# Substitutions in a nanobody designed against a pyridoxamine 5'-phosphate oxidase putative domain

The target was a pyridoxamine 5'-phosphate oxidase putative domain-containing protein from the Terrabacteria group.

Target sequence, possibly a single domain: MSTQQFTRNIDLDSARDLLERVPRACIGFADAQGPQAQPVTFVWLDKRYFIGIPDAVKRQPDAGQEVVLLVDEGVFFYDLRAVYVRGHVQPTLPPPNAQGSHRWFELFPIKIVAWDYGTLHEVEVPDEH

Starting nanobody, numbered sequentially along the chain: QVQLQESGGGLVQAGGSLRLTCALSERLSRIAALGWFRQPPGKEREFVASLNAGRGITHYTDSVKGRFTISRDNAENTLYLQMNSLKTEDTAVYYCAAVVRSRSNPRDFRVYWGQGTQVTVSS

Predicted structure:
């Protein structure tokens, strides 16, 4: 028996243009002071996720830490598109043509979800239990 | 401070092989990532290959996959790039690079570059 519900989820290939075009993102991670959010420079190249933090900014995740990355665009709710990536970060070499003095991390994904609120639609969710 | 020295470049015929060597003045425990880049004549420096020490993962640009192999010798603090089946479009100055953590602040890290070694592939 399948359970129907609505989703904003889309196939990641449908959000490829977002990853290739949007040069900024926000990362979320926890530290001793609780949840943190950090704006970052973002580069997606060869299906790799690069995050740049300006050298002047001290807040950063630890090497190997699990973080959440959100790459989004939109002004109004039905314009909103996003790619959510959960994964672990490691210090890395700068992506090609990186500008400015940044510390660079690569995010190694464990979960990727793409959203488009303009295509909110019904899907079947199997009832496994 | 941290020094990288490339060697092994030169002139080689297409189809041939070269092995580039990068000697590092820093211990493995402070190195977070290693890589090779190249600058073809009249073009911007481009990525060739990388090795992430924390994940043990290597990456290659598409044009060199299956032909080039990045590796390191931990005992010798040496990074290698084995280049097989060389093509004229592989002609470039090759640079090694390392991401090295600060001794005074382990959350800080910097990228160090070598001076480059010329590779010329003749047809």
């Amino acid at each position: 028996m399948s359970t129907q519900q609505f989703t904003r989820n889309i196939d990641l290939d449908s959000a490829r243009d977002l990853l290739e075009r949007v040069p900024r993102a926000c990362i979320g991670f926890a530290d001793a002071q609780g949840p943190q959010a950090q704006p970052v420079t973002f580069v997606w190249l060869d299906k790799r996720y690069f995050i740049g933090i300006p050298d002047a900014v001290k807040r950063q995740p630890d090497a190997g830490q699990e973080v959440v990355l959100l790459v989004d665009e939109g002004v109004f709710f039905y314009d909103l598109r996003a790619v959510y990536v959960r994964g672990h970060v490691q210090p890395t070499l700068p992506p090609p043509n990186a500008q400015g003095s940044h510390r660079w991390f690569e995010l190694f994904p464990i979960k990727i979800v793409a959203w488009d609120y303009g295509t909110l639609h019904e899907v079947e969710v199997p009832d496994e239990h | 401070q941290v020094q990288l020295q490339e060697s092994g470049g030169g002139l080689v015929q297409a189809g041939g092989s070269l092995r580039l060597t990068c000697a590092l003045s820093e211990r493995l425990s402070r190195i977070a990532a290693l890589g090779w880049f190249r600058q073809p004549p009249g073009k911007e420096r481009e990525f060739v290959a990388s090795l992430n020490a924390g994940r043990g993962i290597t990456h290659y640009t598409d044009s060199v996959k299956g032909r080039f192999t990045i590796s390191r010798d931990n005992a010798e603090n040496t990074l290698y790039l084995q280049m097989n089946s060389l093509k004229t479009e592989d002609t470039a100055v090759y640079y090694c690079a390392a991401v090295v953590r600060s001794r005074s602040n382990p959350r800080d890290f910097r990228v160090y570059w070598g001076q480059g070694t010329q590779v010329t592939v003749s047809s």

All structures and binding effects described here, however plausible, were computed rather than measured.

## Round 1: Arg55 to Tyr

Changing the nanobody's Arg55 to Tyr, in CDR2, raised predicted affinity. Arginine had packed against target Gln90 and Phe108. Tyrosine kept both contacts and added a hydrogen bond to Gln90, although the nanobody's Asn52 lost its hydrogen bond to the backbone of target Pro91. An uncharged ring may have suited this partly aromatic surface better than a flexible, charged chain. The variant became the template, the best design so far and the basis for further substitutions.

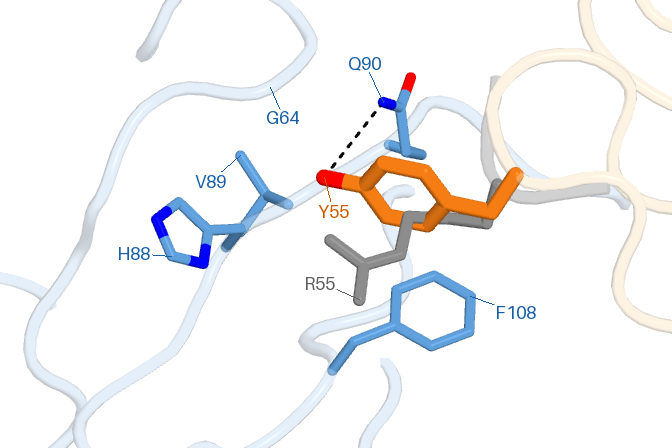
Arg55 to Tyr near target Gln90 and Phe108, with the old side chain gray, the new one orange and target residues blue. Only one of the repeated predictions is pictured each time, with dashes for its possible hydrogen bonds; the description keeps to bonds found in a majority of the models.

## Round 2: Asn52 to Lys

Predicted binding was much weaker after the CDR2 substitution Asn52 to Lys. Asparagine had rested against target Gln90 and Phe108, but the variant could not be placed reliably on the target, so its contacts were unknown. Lysine's length and charge may have been hard to accommodate so close to the target's strands. The template kept Asn52.

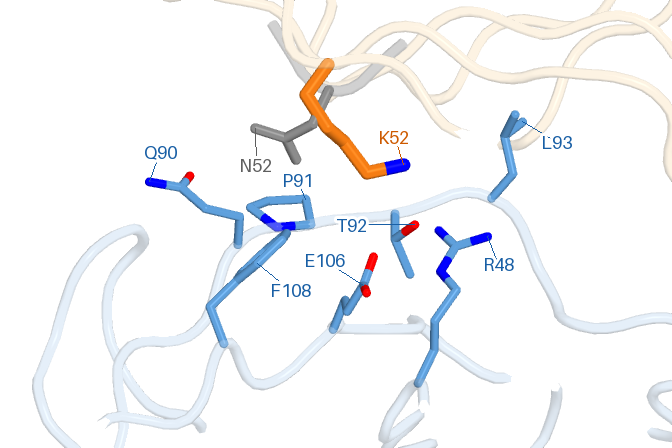
Asn52 to Lys, overlaid on the template's pose, near target Gln90, Pro91 and Phe108.

## Round 3: Phe109 to Ile

Phe109 to Ile, in CDR3, was predicted to destabilize the complex. Phenylalanine had contacted target Pro91, Arg103, Trp104 and Phe105, whereas isoleucine reached only Pro91 and Arg103. A hydrogen bond between the nanobody's His59 and target Arg48 also disappeared. Hydrophobicity alone was apparently insufficient, with the broad ring needed to span this patch. Phe109 was retained.

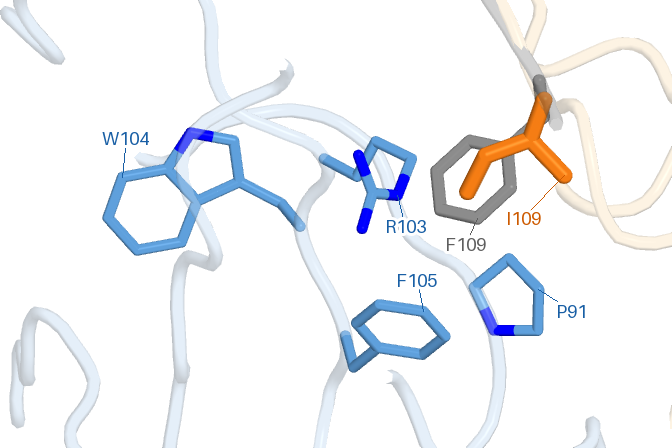
Phe109 to Ile beside target Pro91, Arg103, Trp104 and Phe105.

## Round 4: Ala98 to Asn and Arg101 to Met

When Ala98 to Asn and Arg101 to Met were introduced together in CDR3, predicted affinity fell sharply. The alanine had only grazed target Leu93, as the arginine had grazed target Ala63 and Pro91. No reliable binding orientation emerged for the variant. Such marginal contacts did not explain the loss, which could have reflected a disturbed loop shape. Neither substitution could be singled out, and neither was kept.

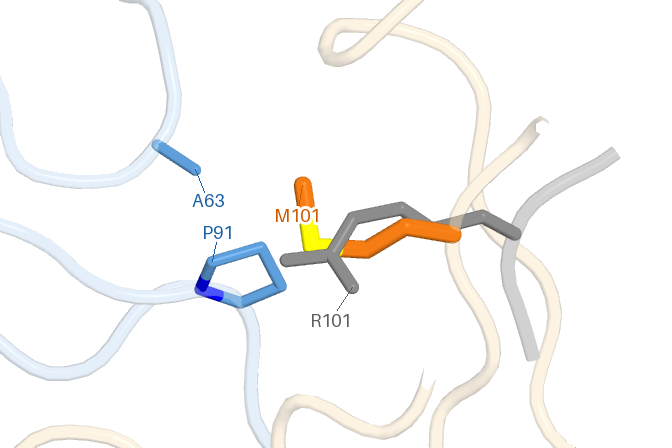
Arg101 to Met near target Ala63 and Pro91.

## Round 5: Tyr55 to Ile and Ser102 to Gly

Combining Tyr55 to Ile in CDR2 with Ser102 to Gly in CDR3 gave stronger predicted binding. Isoleucine preserved the packing against target Gln90 and Phe108 without tyrosine's hydrogen bond, and the nanobody's Asn52 regained its bond to the backbone of target Pro91. Neither serine nor glycine made a persistent target contact. The smaller residue at 55 may have let CDR2 settle closer, or glycine may have relaxed CDR3, but their contributions were not separated. Both entered the template.

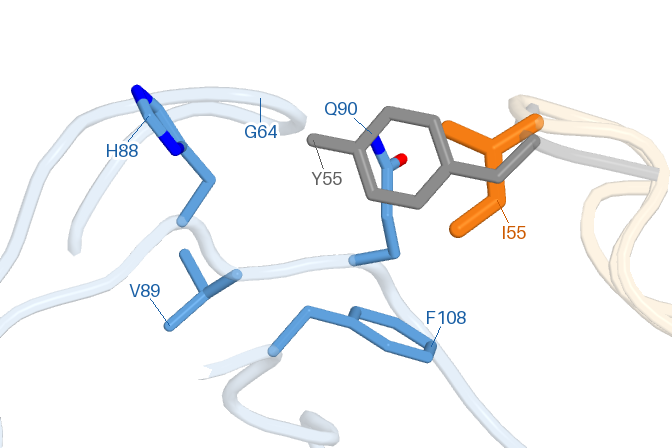
Tyr55 to Ile beside target Gln90 and Phe108.

## Round 6: Ala97 to Gln

The nanobody's Ala97 to Gln, at the base of CDR3, caused a large fall in predicted affinity. Alanine had lightly touched target Leu93, and the glutamine variant gave no trustworthy model of the complex. A larger side chain may have crowded the loop base or the approach of Leu93. Alanine stayed in the template.

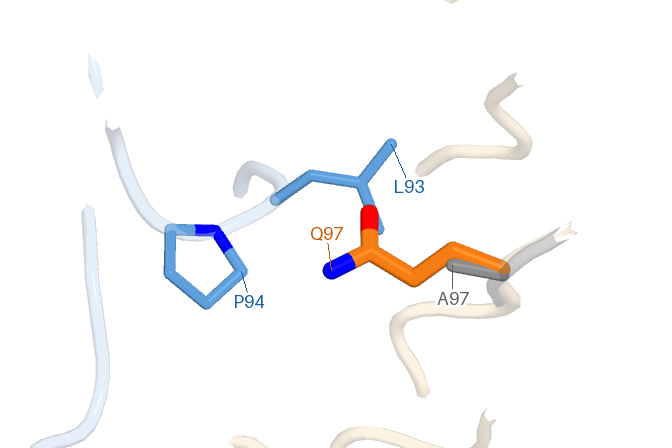
Ala97 to Gln, overlaid on the template's pose, near target Leu93 and Pro94.

## Round 7: Asp108 to Tyr

With the nanobody's Asp108 changed to Tyr in CDR3, predicted binding was essentially unchanged. Aspartate had made only glancing contact with target Arg103. Tyrosine packed against target Gln60 and Arg103 and formed a hydrogen bond to the backbone of target Lys58. Losing a negative charge near basic residues may have offset these additions. The substitution was not carried forward.

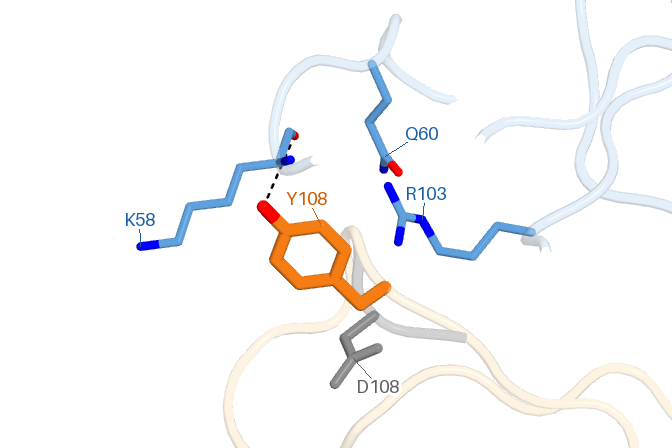
Asp108 to Tyr among target Lys58, Gln60 and Arg103.

## Round 8: Val111 to Thr

Val111 to Thr, in CDR3, was predicted to stabilize the complex. Both residues packed against target Pro94, so the contacts did not account for the gain. Threonine has nearly the shape of valine, with a hydroxyl in place of one methyl, and may have preserved the fit while better suiting a partly exposed position. Thr111 joined the template.

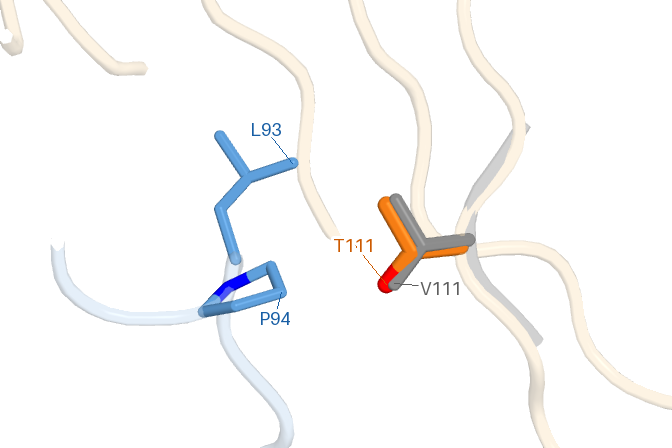
Val111 to Thr next to target Leu93 and Pro94.

## Round 9: Ser104 to Asp

Replacing the nanobody's Ser104 with Asp left predicted affinity about level. This CDR3 position had no lasting contact with the target before or after, so the added charge probably remained in solvent. The template was left as it was.

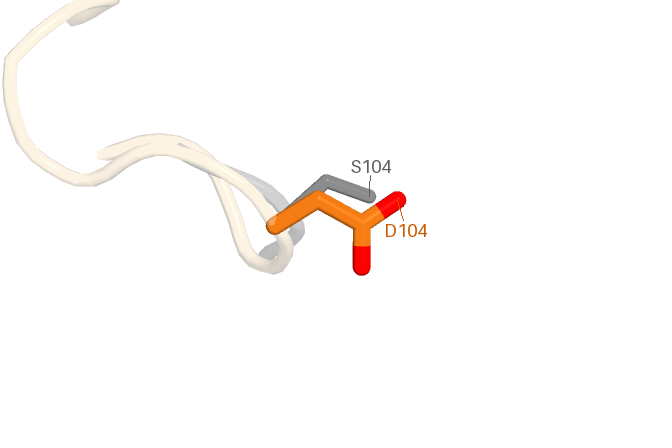
Ser104 to Asp, with no target residue near enough to be drawn.

## Round 10: His59 to Trp

His59 to Trp, in CDR2, made no appreciable difference to predicted binding. Histidine had lain against target Arg48. Tryptophan kept that contact and extended to target Phe108, but the nanobody's Ile57 lost its own contact with that ring. One contact seemed simply to have replaced another, and His59 was retained.

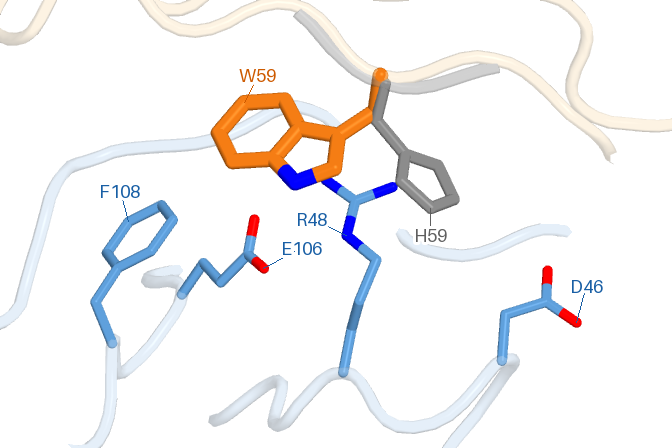
His59 to Trp near target Arg48 and Phe108.

## Round 11: Leu34 to Ala and Asn105 to Asp

Predicted affinity held steady when the nanobody received Leu34 to Ala in CDR1 and Asn105 to Asp in CDR3. Position 34 brushed target Leu93 with either side chain, and position 105 formed no consistent target contact. Both appeared to contribute little directly, and neither substitution was adopted.

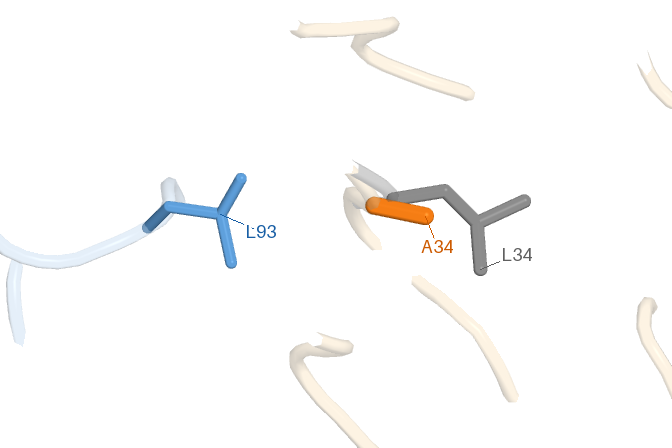
Leu34 to Ala near target Leu93.

## Round 12: Arg107 to Glu and Asp108 to Glu

The paired CDR3 substitutions Arg107 to Glu and Asp108 to Glu weakened predicted binding. Arginine had formed a salt bridge with target Asp62, packed against target Gln60 and hydrogen bonded to its backbone. Glu107 kept only the bond from its own backbone to Gln60 and placed a negative charge near Asp62. The nanobody's Glu108 skimmed target Lys58 and Arg103, remaining marginal like the aspartate. Charge reversal was the likelier cause, although it was not tested alone. Both substitutions were discarded.

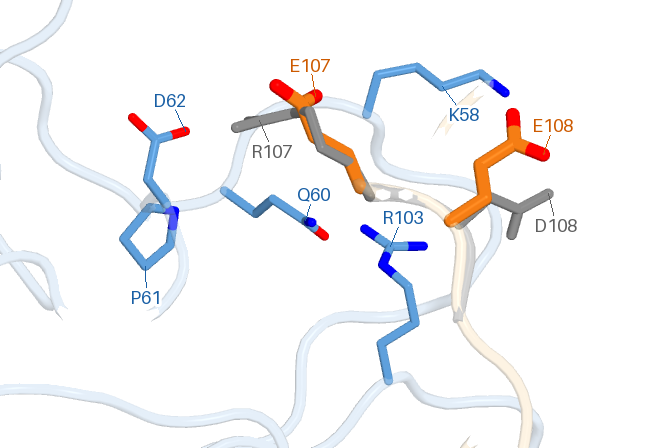
Arg107 to Glu and Asp108 to Glu near target Lys58, Gln60, Asp62 and Arg103.

## Round 13: Ala97 to Leu and Arg107 to Leu

Together, Ala97 to Leu and Arg107 to Leu in CDR3 were predicted to destabilize the complex severely. The nanobody's Leu97 packed against target Leu93, which alanine had scarcely reached. Leu107 contacted target Gln60 and Asp62 and kept its backbone hydrogen bond to Gln60, but could not supply arginine's side-chain bond or salt bridge. The nanobody's Arg101 paired with Asp62 instead, while Phe109 lost contact with target Arg103 and Trp104.

These shifts suggested that CDR3 had rearranged. Bulk at 97, as in round 6, and the missing arginine could each have contributed. The template was unchanged.

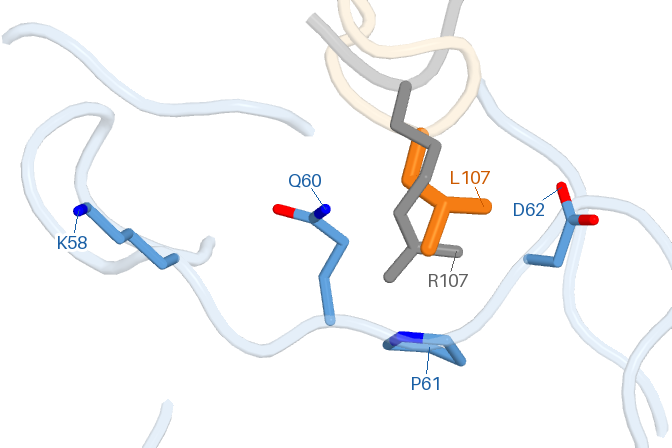
Arg107 to Leu beside target Gln60 and Asp62.

## Round 14: Ile55 to Asn and His59 to Tyr

Ile55 to Asn with His59 to Tyr, both in CDR2, left predicted binding much as before. Asn55 stayed against target Phe108 but lost isoleucine's contact with Gln90. Tyr59 kept histidine's contact with target Arg48, added packing against target Glu106 and Phe108, and hydrogen bonded to Glu106. Meanwhile, the nanobody's framework Glu44 lost a hydrogen bond to target Asn97. Gains and losses may have balanced, and the pair was not kept.

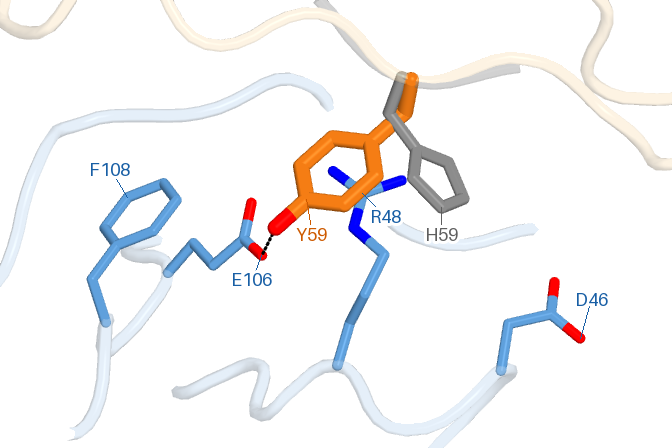
His59 to Tyr near target Arg48, Glu106 and Phe108.

## Round 15: Leu34 to Ala

On its own, Leu34 to Ala in CDR1 had a negligible effect on predicted affinity. Contact with target Leu93 was faint in both designs, supporting the inference from round 11 that leucine's bulk added little at the interface. The template kept Leu34.

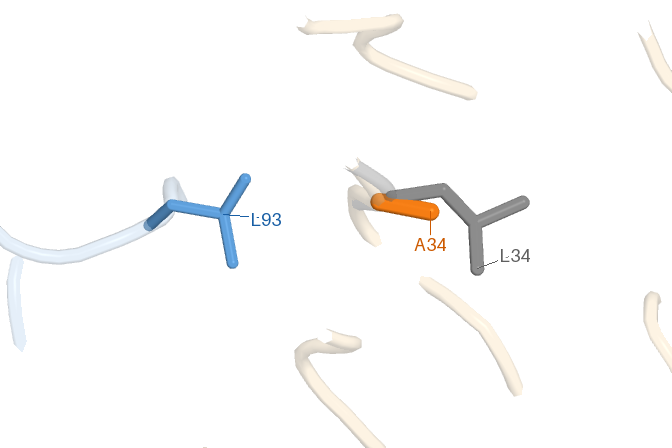
Leu34 to Ala alongside target Leu93.

## The resulting design and the target's preferences

The best design was the template from round 8, which differed from the start by Arg55 to Ile, Ser102 to Gly and Val111 to Thr. Its predicted binding was much stronger than that of the starting nanobody, and its interface was modelled with confidence.

Final nanobody: QVQLQESGGGLVQAGGSLRLTCALSERLSRIAALGWFRQPPGKEREFVASLNAGIGITHYTDSVKGRFTISRDNAENTLYLQMNSLKTEDTAVYYCAAVVRGRSNPRDFRTYWGQGTQVTVSS

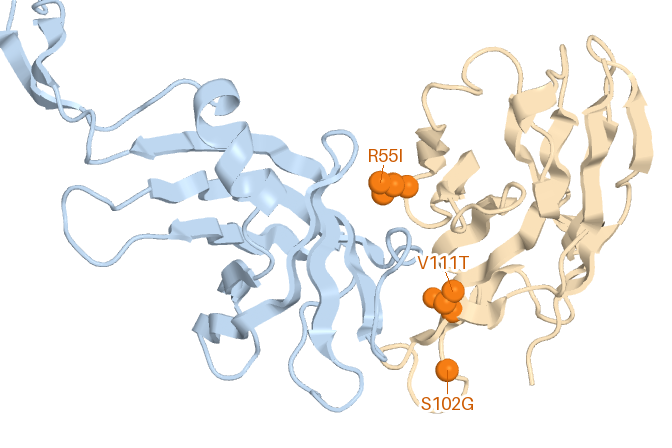
The final complex, with the target pale blue, the nanobody pale orange and side chains that differ from the start as orange spheres.

The modelled interface centered on the target stretch from Gln90 to Asn97. Nanobody Ala32, Ala33, Phe37, Phe47 and Val99 covered it with nonpolar side chains, and Glu44 bonded to target Asn97, although none of these was varied.

In CDR3, the predictions favored an aromatic ring at 109 against target Pro91 and Arg103 to Phe105, arginine at 107 for target Gln60 and Asp62, and threonine over valine at 111 beside target Pro94. In CDR2, they favored asparagine at 52, bonded to the backbone of target Pro91, and an uncharged residue at 55 against target Phe108. Nanobody positions 34, 59, 104, 105 and 108 tolerated substitutions without benefit, even where contacts were added.

The predictions argued against lysine at 52, isoleucine at 109 and enlarging the nanobody's Ala97. Less certainly, because only paired substitutions were tested, they also argued against removing the positive charge at 107 or combining Asn98 with Met101.